# Shaping a minibinder against a hemerythrin-like helical surface

An arginine stands out on one of the target's helices, a long, charged side chain beside a stretch of small and hydrophobic ones. The target is a hemerythrin-like domain-containing protein from Streptomyces, and the 94-residue minibinder meets it with its second and third helices. Every structure and binding outcome here is a computational prediction, not a measurement.

Target sequence: MSPEDEATAHLLVTAAFHDAAARADEQGDPSIGDFSRAVLRQFEEHQHLEGALYAVVMRYAQEHASPEDVAALRRWMGEVTGS

Starting binder: MSKKELIKEAKKILKDLKKLAKKFKKEKKKAEKAGDEDELFVVKFDIKYVTKLIKKLDDILKDNDGDISDDEEKILVNLNFQAKLFLFMFAPNN

Predicted starting complex, target first:
């Protein structure tokens, strides 16, 4: 696993769930906001996401990240979800 | 939240996930037609995971039909949150 790809992927995971939390807070849904923050804490501690949450990160990156960063995330996702 | 309320919430979530899965399948056909390999990869990924969520929820709801264990309740709470976050992130903005 490329250390550069892993670093890029971790930044995108962080960005995706920070975005989810901010949007949930703006819409007055504190339970989704709190869950998004809990997901991020678990990821920071264990480097693991619940399966469906990988798709959330991938879609976030497709909409907000450069093609190069999306490619890095794809490689990382193949390693962590395929293993 | 009571076990019965949790199950009722899960059934509503299932309906929304199935609608979203149908939308993803249409997006997949569009990406195939356009030759958009990047979008095709992403939408296949979306379909994979929404389908897993649907199956996990369906399995808990089908096999237990309103009489779930405390351990199954904890699993369902987590699944409902995953699904709500998934739906939240894929819902149209504004």
């Amino acid at each position: 696993m490329s250390p550069e790809d892993e670093a890029t992927a971790h930044l995108l995971v962080t960005a995706a769930f920070h975005d989810a939390a901010a949007r949930a807070d703006e819409q007055g849904d504190p339970s989704i906001g709190d869950f998004s923050r809990a997901v991020l804490r678990q990821f920071e501690e264990h480097q693991h996401l619940e399966g469906a949450l990988y798709a959330v990160v991938m879609r976030y990156a497709q909409e907000h990240a450069s093609p190069e960063d999306v490619a890095a995330l794809r490689r990382w996702m193949g390693e962590v979800t395929g293993s | 939240m009571s076990k019965k309320e949790l199950i009722k919430e899960a059934k509503k979530i299932l309906k929304d996930l199935k609608k979203l899965a149908k939308k993803f399948k249409k997006e997949k056909k569009k990406a195939e037609k356009a030759g958009d390999e990047d979008e095709l990869f992403v939408v296949k990924f979306d379909i994979k995971y929404v389908t897993k969520l649907i199956k996990k929820l369906d399995d808990i709801l089908k096999d237990n039909d309103g009489d779930i264990s405390d351990d199954e309740e904890k699993i369902l709470v987590n699944l409902n949150f995953q699904a709500k976050l998934f739906l939240f992130m894929f819902a149209p903005n504004n």

That arginine is the target's R59. Binder helix 2 runs past it and the target's A52, A55 and M58, while helix 3 reaches F17, F35 and their neighbors. Each design is compared with the reference, the best binder so far.

## Contacts around the target's A52 and R23

The first design makes L53P in binder helix 2, where leucine rests against the target's A52. This substitution is predicted to be very detrimental to binding. The complex cannot be modelled reliably, probably because proline lacks a backbone NH and disrupts the helix.

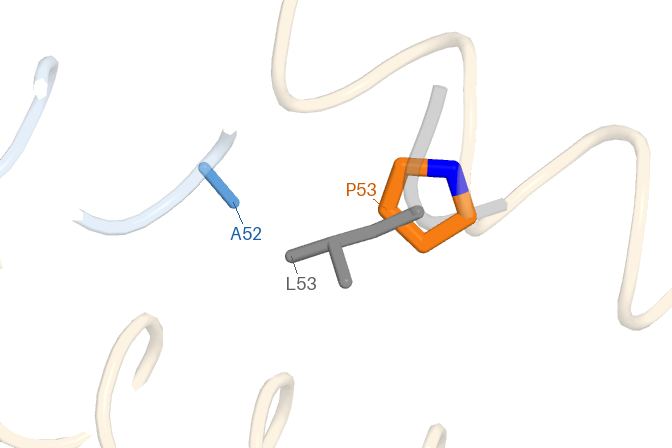
L53P beside the target's A52, with the old side chain in gray, the new one in orange and target residues in blue. In every panel, a dashed line is a polar contact in that particular model; a bond that most other predictions lack is treated as absent in the text.

Next is F86L in helix 3, whose phenylalanine covers the target's A52 and A55. The result is predicted to bind about as tightly as the reference. Leucine only grazes A52, A55 and V56, but the binder's Q82 and M89 pick up contacts, which may compensate. F86 stays.

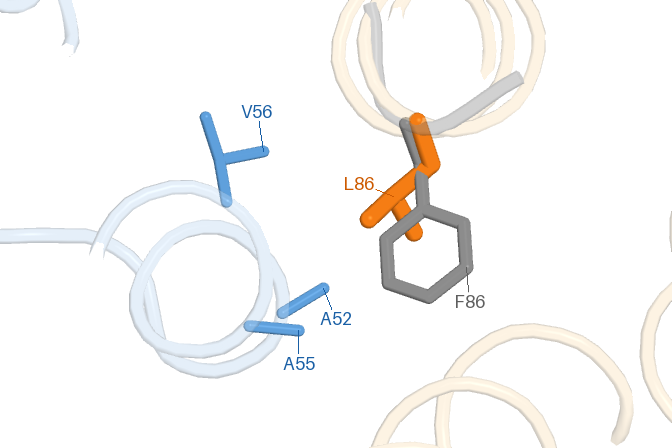
F86L with the target's A52, A55 and V56.

N93A changes a binder loop residue that brushes the target's R23. Given this substitution, the model expects essentially unaltered binding. Alanine makes no lasting contact, suggesting that the asparagine contributes little. The reference stands.

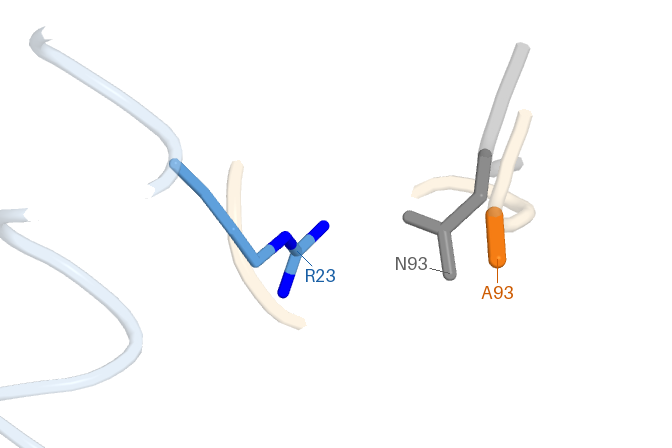
N93A near the target's R23.

## Helix 3 and the patch around F17 and F35

K84V, L85Y and M89Y come together. The binder's K84 touches the target's I32, L85 sits among the target's F17, F35 and L53, and M89 meets A20 and V56. This variant sharply reduces predicted binding and yields no dependable complex. The tyrosines may crowd the patch, but no single substitution can be blamed.

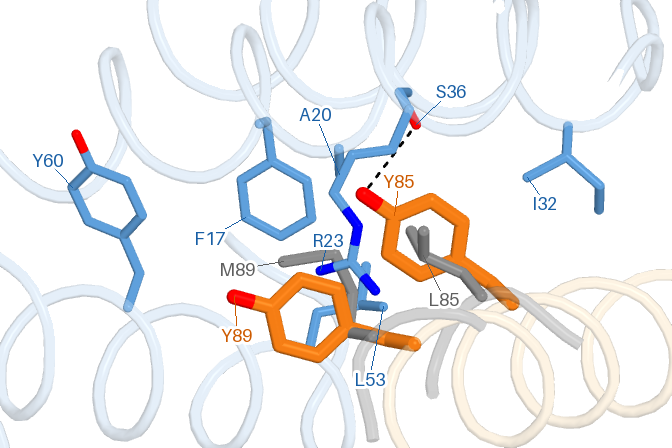
L85Y and M89Y among the target's F17, A20, R23, I32 and L53.

L85K alone replaces the leucine that contacts the target's F17, F35 and L53. It is predicted to be severely detrimental, with no trustworthy binding mode. Burying a charge among hydrophobic side chains is the likely cost.

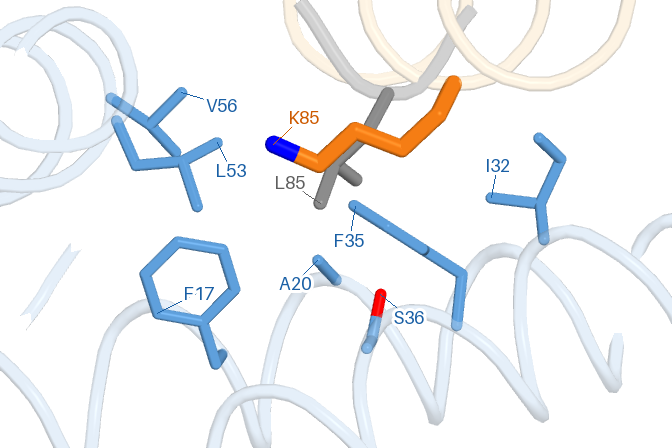
L85K with the target's F17, F35, L53 and surrounding residues.

## The two helices along A52, F35 and R59

L53A shortens the binder leucine next to the target's A52. The resulting binder is predicted to be looser than the reference, and its placement is uncertain. Alanine suits helices, so the leucine's bulk seems to matter too, perhaps for supporting the binder's own packing.

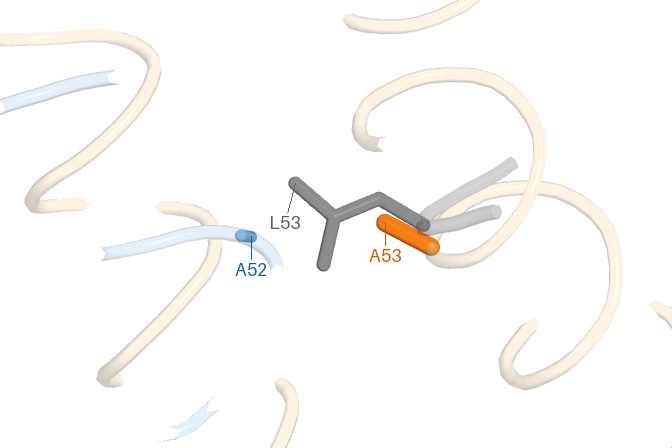
L53A next to the target's A52.

F81Q replaces a helix 3 ring that lies against the target's S31 and F35. Here the model expects improved binding, and this becomes the reference. Glutamine keeps the F35 contact, while the binder's K84 leaves I32 and its F90 reaches V56. A smaller side chain may let the helix settle better.

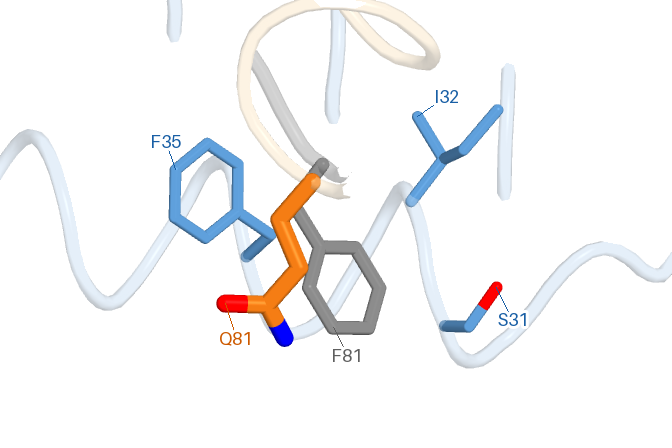
F81Q with the target's S31, I32 and F35.

The following design combines D46T, Y49E and Q82N. The binder's D46 forms a salt bridge with R59, Y49 covers the target's G51, A52 and A55, and Q82 touches E50. Together they improve predicted binding, and all are carried forward. T46 now meets A55, E49 retains G51 and A52, and N82 adds F35. The R59 salt bridges from binder positions 39 and 46 both disappear, so the contacts do not readily explain the gain, and credit cannot be divided.

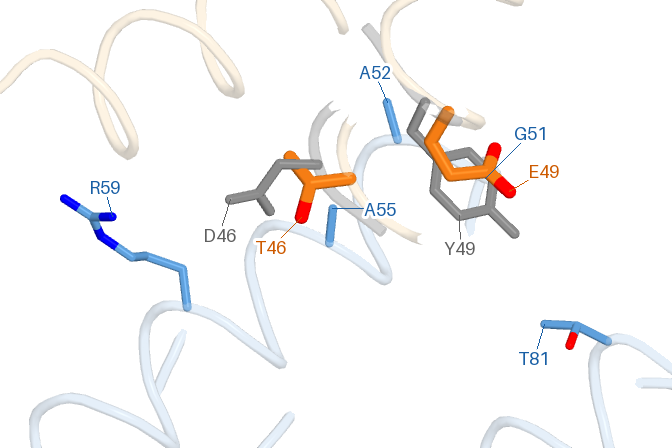
Y49E and D46T with the target's G51, A52, A55 and R59.

T46E then changes the threonine that touches the target's A55. Applied to this binder, it is predicted to be beneficial, giving a new reference. E46 forms a salt bridge with R59, and the binder's E39 regains its own. The binder's V42 also contacts R59, and E49 hydrogen bonds to the backbone of A52. Glutamate plausibly has both the charge and the reach to hold the arginine in this arrangement.

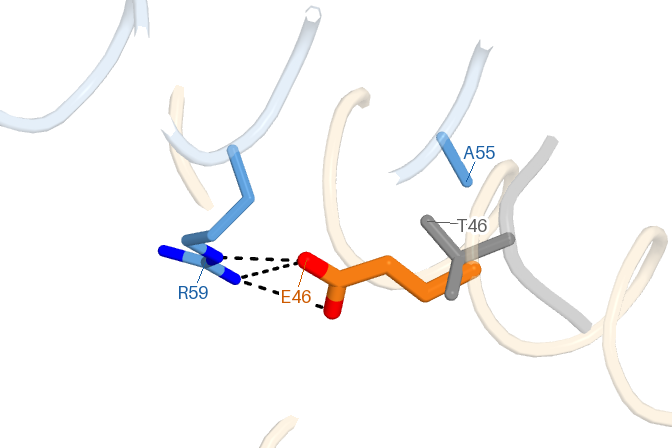
T46E with the target's A55 and R59.

E49K, Q81L and N93D are evaluated together. The binder's E49 lies over G51, A52 and A55 with its backbone hydrogen bond, Q81 touches F35, and N93 has no persistent partner. Predicted binding is about as tight as before, so none is kept. K49 covers the same residues without the hydrogen bond, L81 still meets F35, and D93 stays free. Position 49 may not need a particular charge, though opposing effects could cancel.

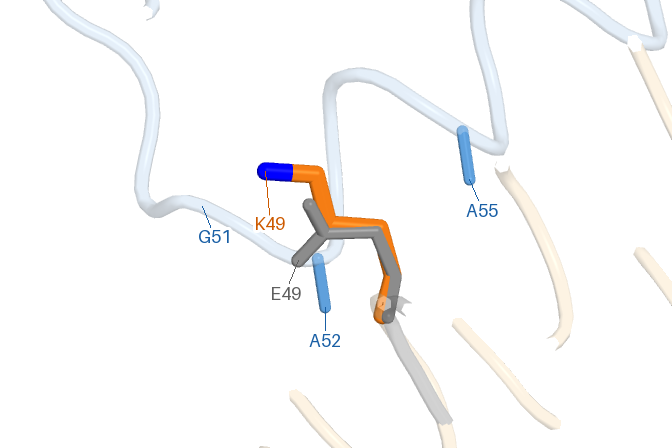
E49K over the target's G51, A52 and A55.

F90N removes a helix 3 ring that leans on the target's V56 and R59. The model expects improved binding, and N90 enters the reference. Asparagine makes no steady contact, and the binder's F88 loses A20, so added contacts cannot explain this. Possibly the ring was crowding R59.

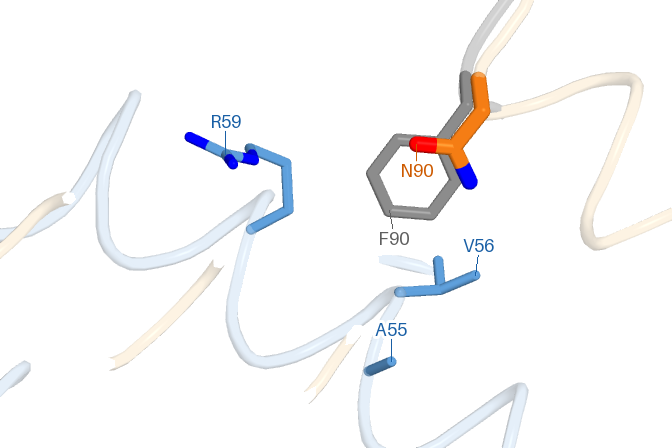
F90N near the target's A55, V56 and R59.

## Hydrophobic contacts and their polar borders

F45M changes the helix 2 residue lying against the target's Y54, A55 and M58. It does essentially nothing to predicted binding. Methionine keeps those contacts and adds M77, while the binder's D38 loses a backbone hydrogen bond to R74. Hydrophobic bulk seems sufficient here, but F45 stays.

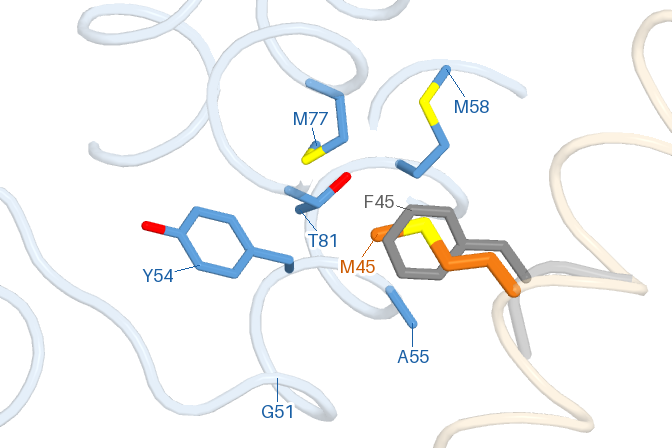
F45M with the target's Y54, A55, M58 and M77.

N82L alters the binder residue touching the target's F35 and E50. It is predicted to be neutral and is not adopted. Leucine keeps E50 and trades F35 for the target's L53, apparently an even exchange.

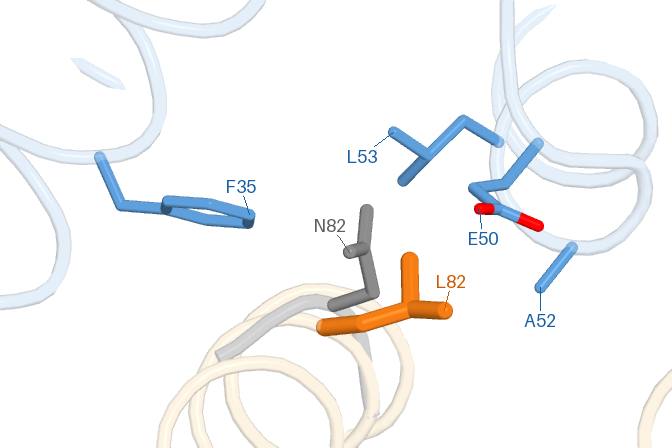
N82L with the target's F35, E50, A52 and L53.

Next come E39Q, K48E and M89E. The binder's E39 pairs with R59, K48 has no regular target contact, and M89 rests on A20 and V56. The combination is predicted to bind more loosely than the reference. Q39 keeps only a hydrogen bond to R59, E48 remains unengaged, and E89 trades A20 for a salt bridge with R23. The binder's E27 also pairs with R59. These new bridges may not repay the lost one and the lost hydrophobic packing, but the substitutions are not separated.

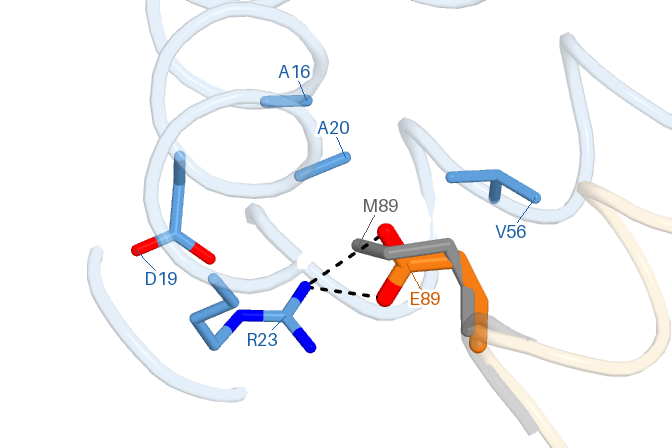
M89E with the target's A20, R23 and V56.

F88W enlarges the binder ring lying across the target's R23, A24, Q27 and I32. The model expects little change in binding, and F88 remains. Tryptophan preserves those contacts and hydrogen bonds to the target's D29. The binder's E49 and L53 lose interactions around A52, perhaps offsetting that gain.

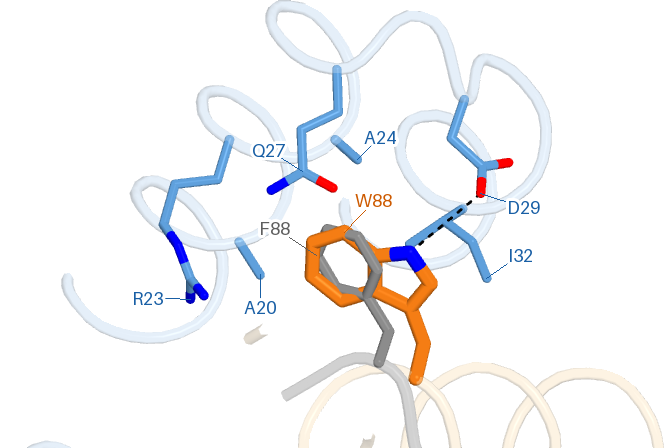
F88W with the target's R23, A24, Q27, D29 and I32.

F45D, Q81V and M89L span both helices. The original side chains meet the target's Y54, A55 and M58 (F45), F35 (Q81), and A20 and V56 (M89). This variant greatly reduces predicted binding, and no credible complex emerges. Aspartate on a hydrophobic surface is the natural suspect, although this design cannot isolate it.

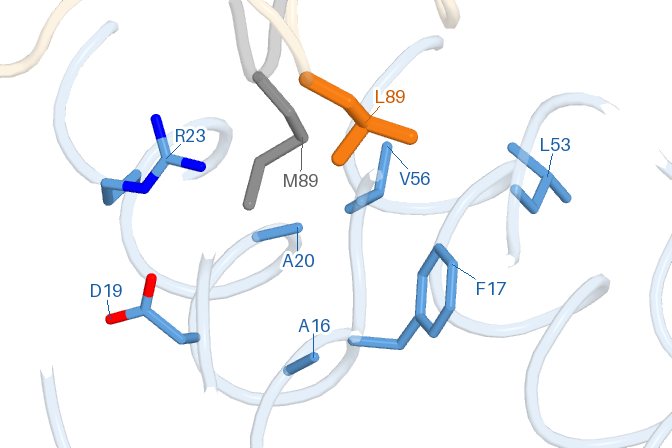
M89L among the target's F17, A20, R23 and V56.

## The F17 patch and a binder loop

L85T shortens the binder leucine nestled among the target's F17, F35 and L53. It is predicted to be strongly detrimental. Threonine still touches F35 and L53 but no longer reaches F17. Taken with the lysine and tyrosine designs, this suggests a pocket that needs a nonpolar side chain of about leucine's size.

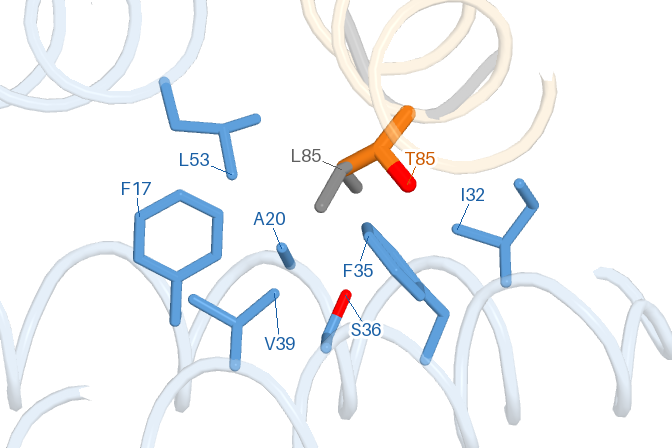
L85T with the target's F17, F35, L53 and surrounding residues.

D65G changes a binder loop residue with no consistent target contact. The resulting binder is predicted to hold about as tightly as the reference. Glycine makes no contact either, as expected for a position away from the interface, and it is not kept.

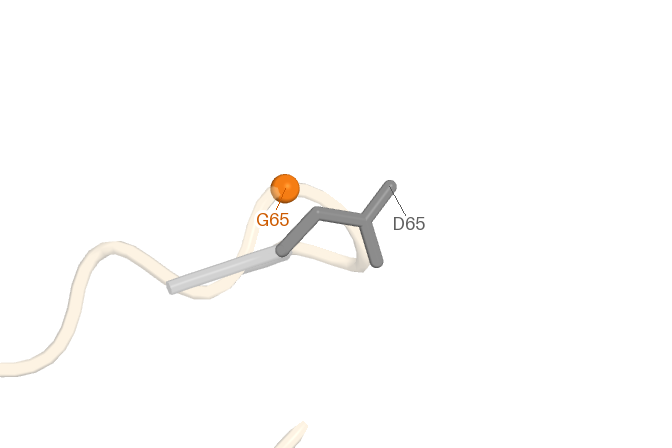
D65G, with no target residue close enough to be drawn.

## The whole interface

The best design is the reference established by F90N. It carries D46E (by way of threonine), Y49E, F81Q, Q82N and F90N. Its predicted binding is far better than the starting binder's, and its interface is modelled with confidence.

Final binder: MSKKELIKEAKKILKDLKKLAKKFKKEKKKAEKAGDEDELFVVKFEIKEVTKLIKKLDDILKDNDGDISDDEEKILVNLNQNAKLFLFMNAPNN

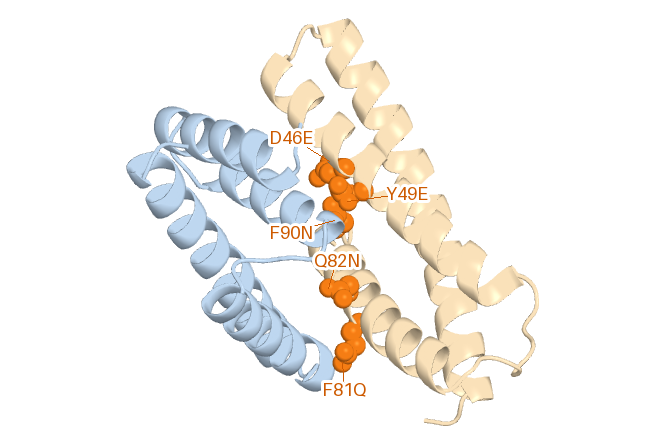
The final complex, with the target in pale blue, the binder in pale orange and the side chains that differ from the start as orange spheres.

The predictions favor hydrophobic anchors with polar surroundings. On binder helix 3, keep L85 against the target's F17, F35 and L53, avoiding charged or short polar replacements. An aromatic at 88, phenylalanine or tryptophan, suits the surface around R23 and I32. M89 is the safer choice beside A20 and V56, although its replacements appear only in combinations.

On binder helix 2, the predictions favor phenylalanine or methionine at 45 and leucine at 53, where alanine and especially proline fare poorly. Glutamate at 46, alongside E39, complements the target's R59. The binder's D38 pairs with R74, and F41 and V42 cover M58, though those positions go untested.

Large rings are not automatically useful. The models prefer glutamine at binder position 81 and asparagine at 90 over phenylalanine, while 82 and 86 tolerate leucine and the loop substitutions at 65 and 93 offer no predicted gain.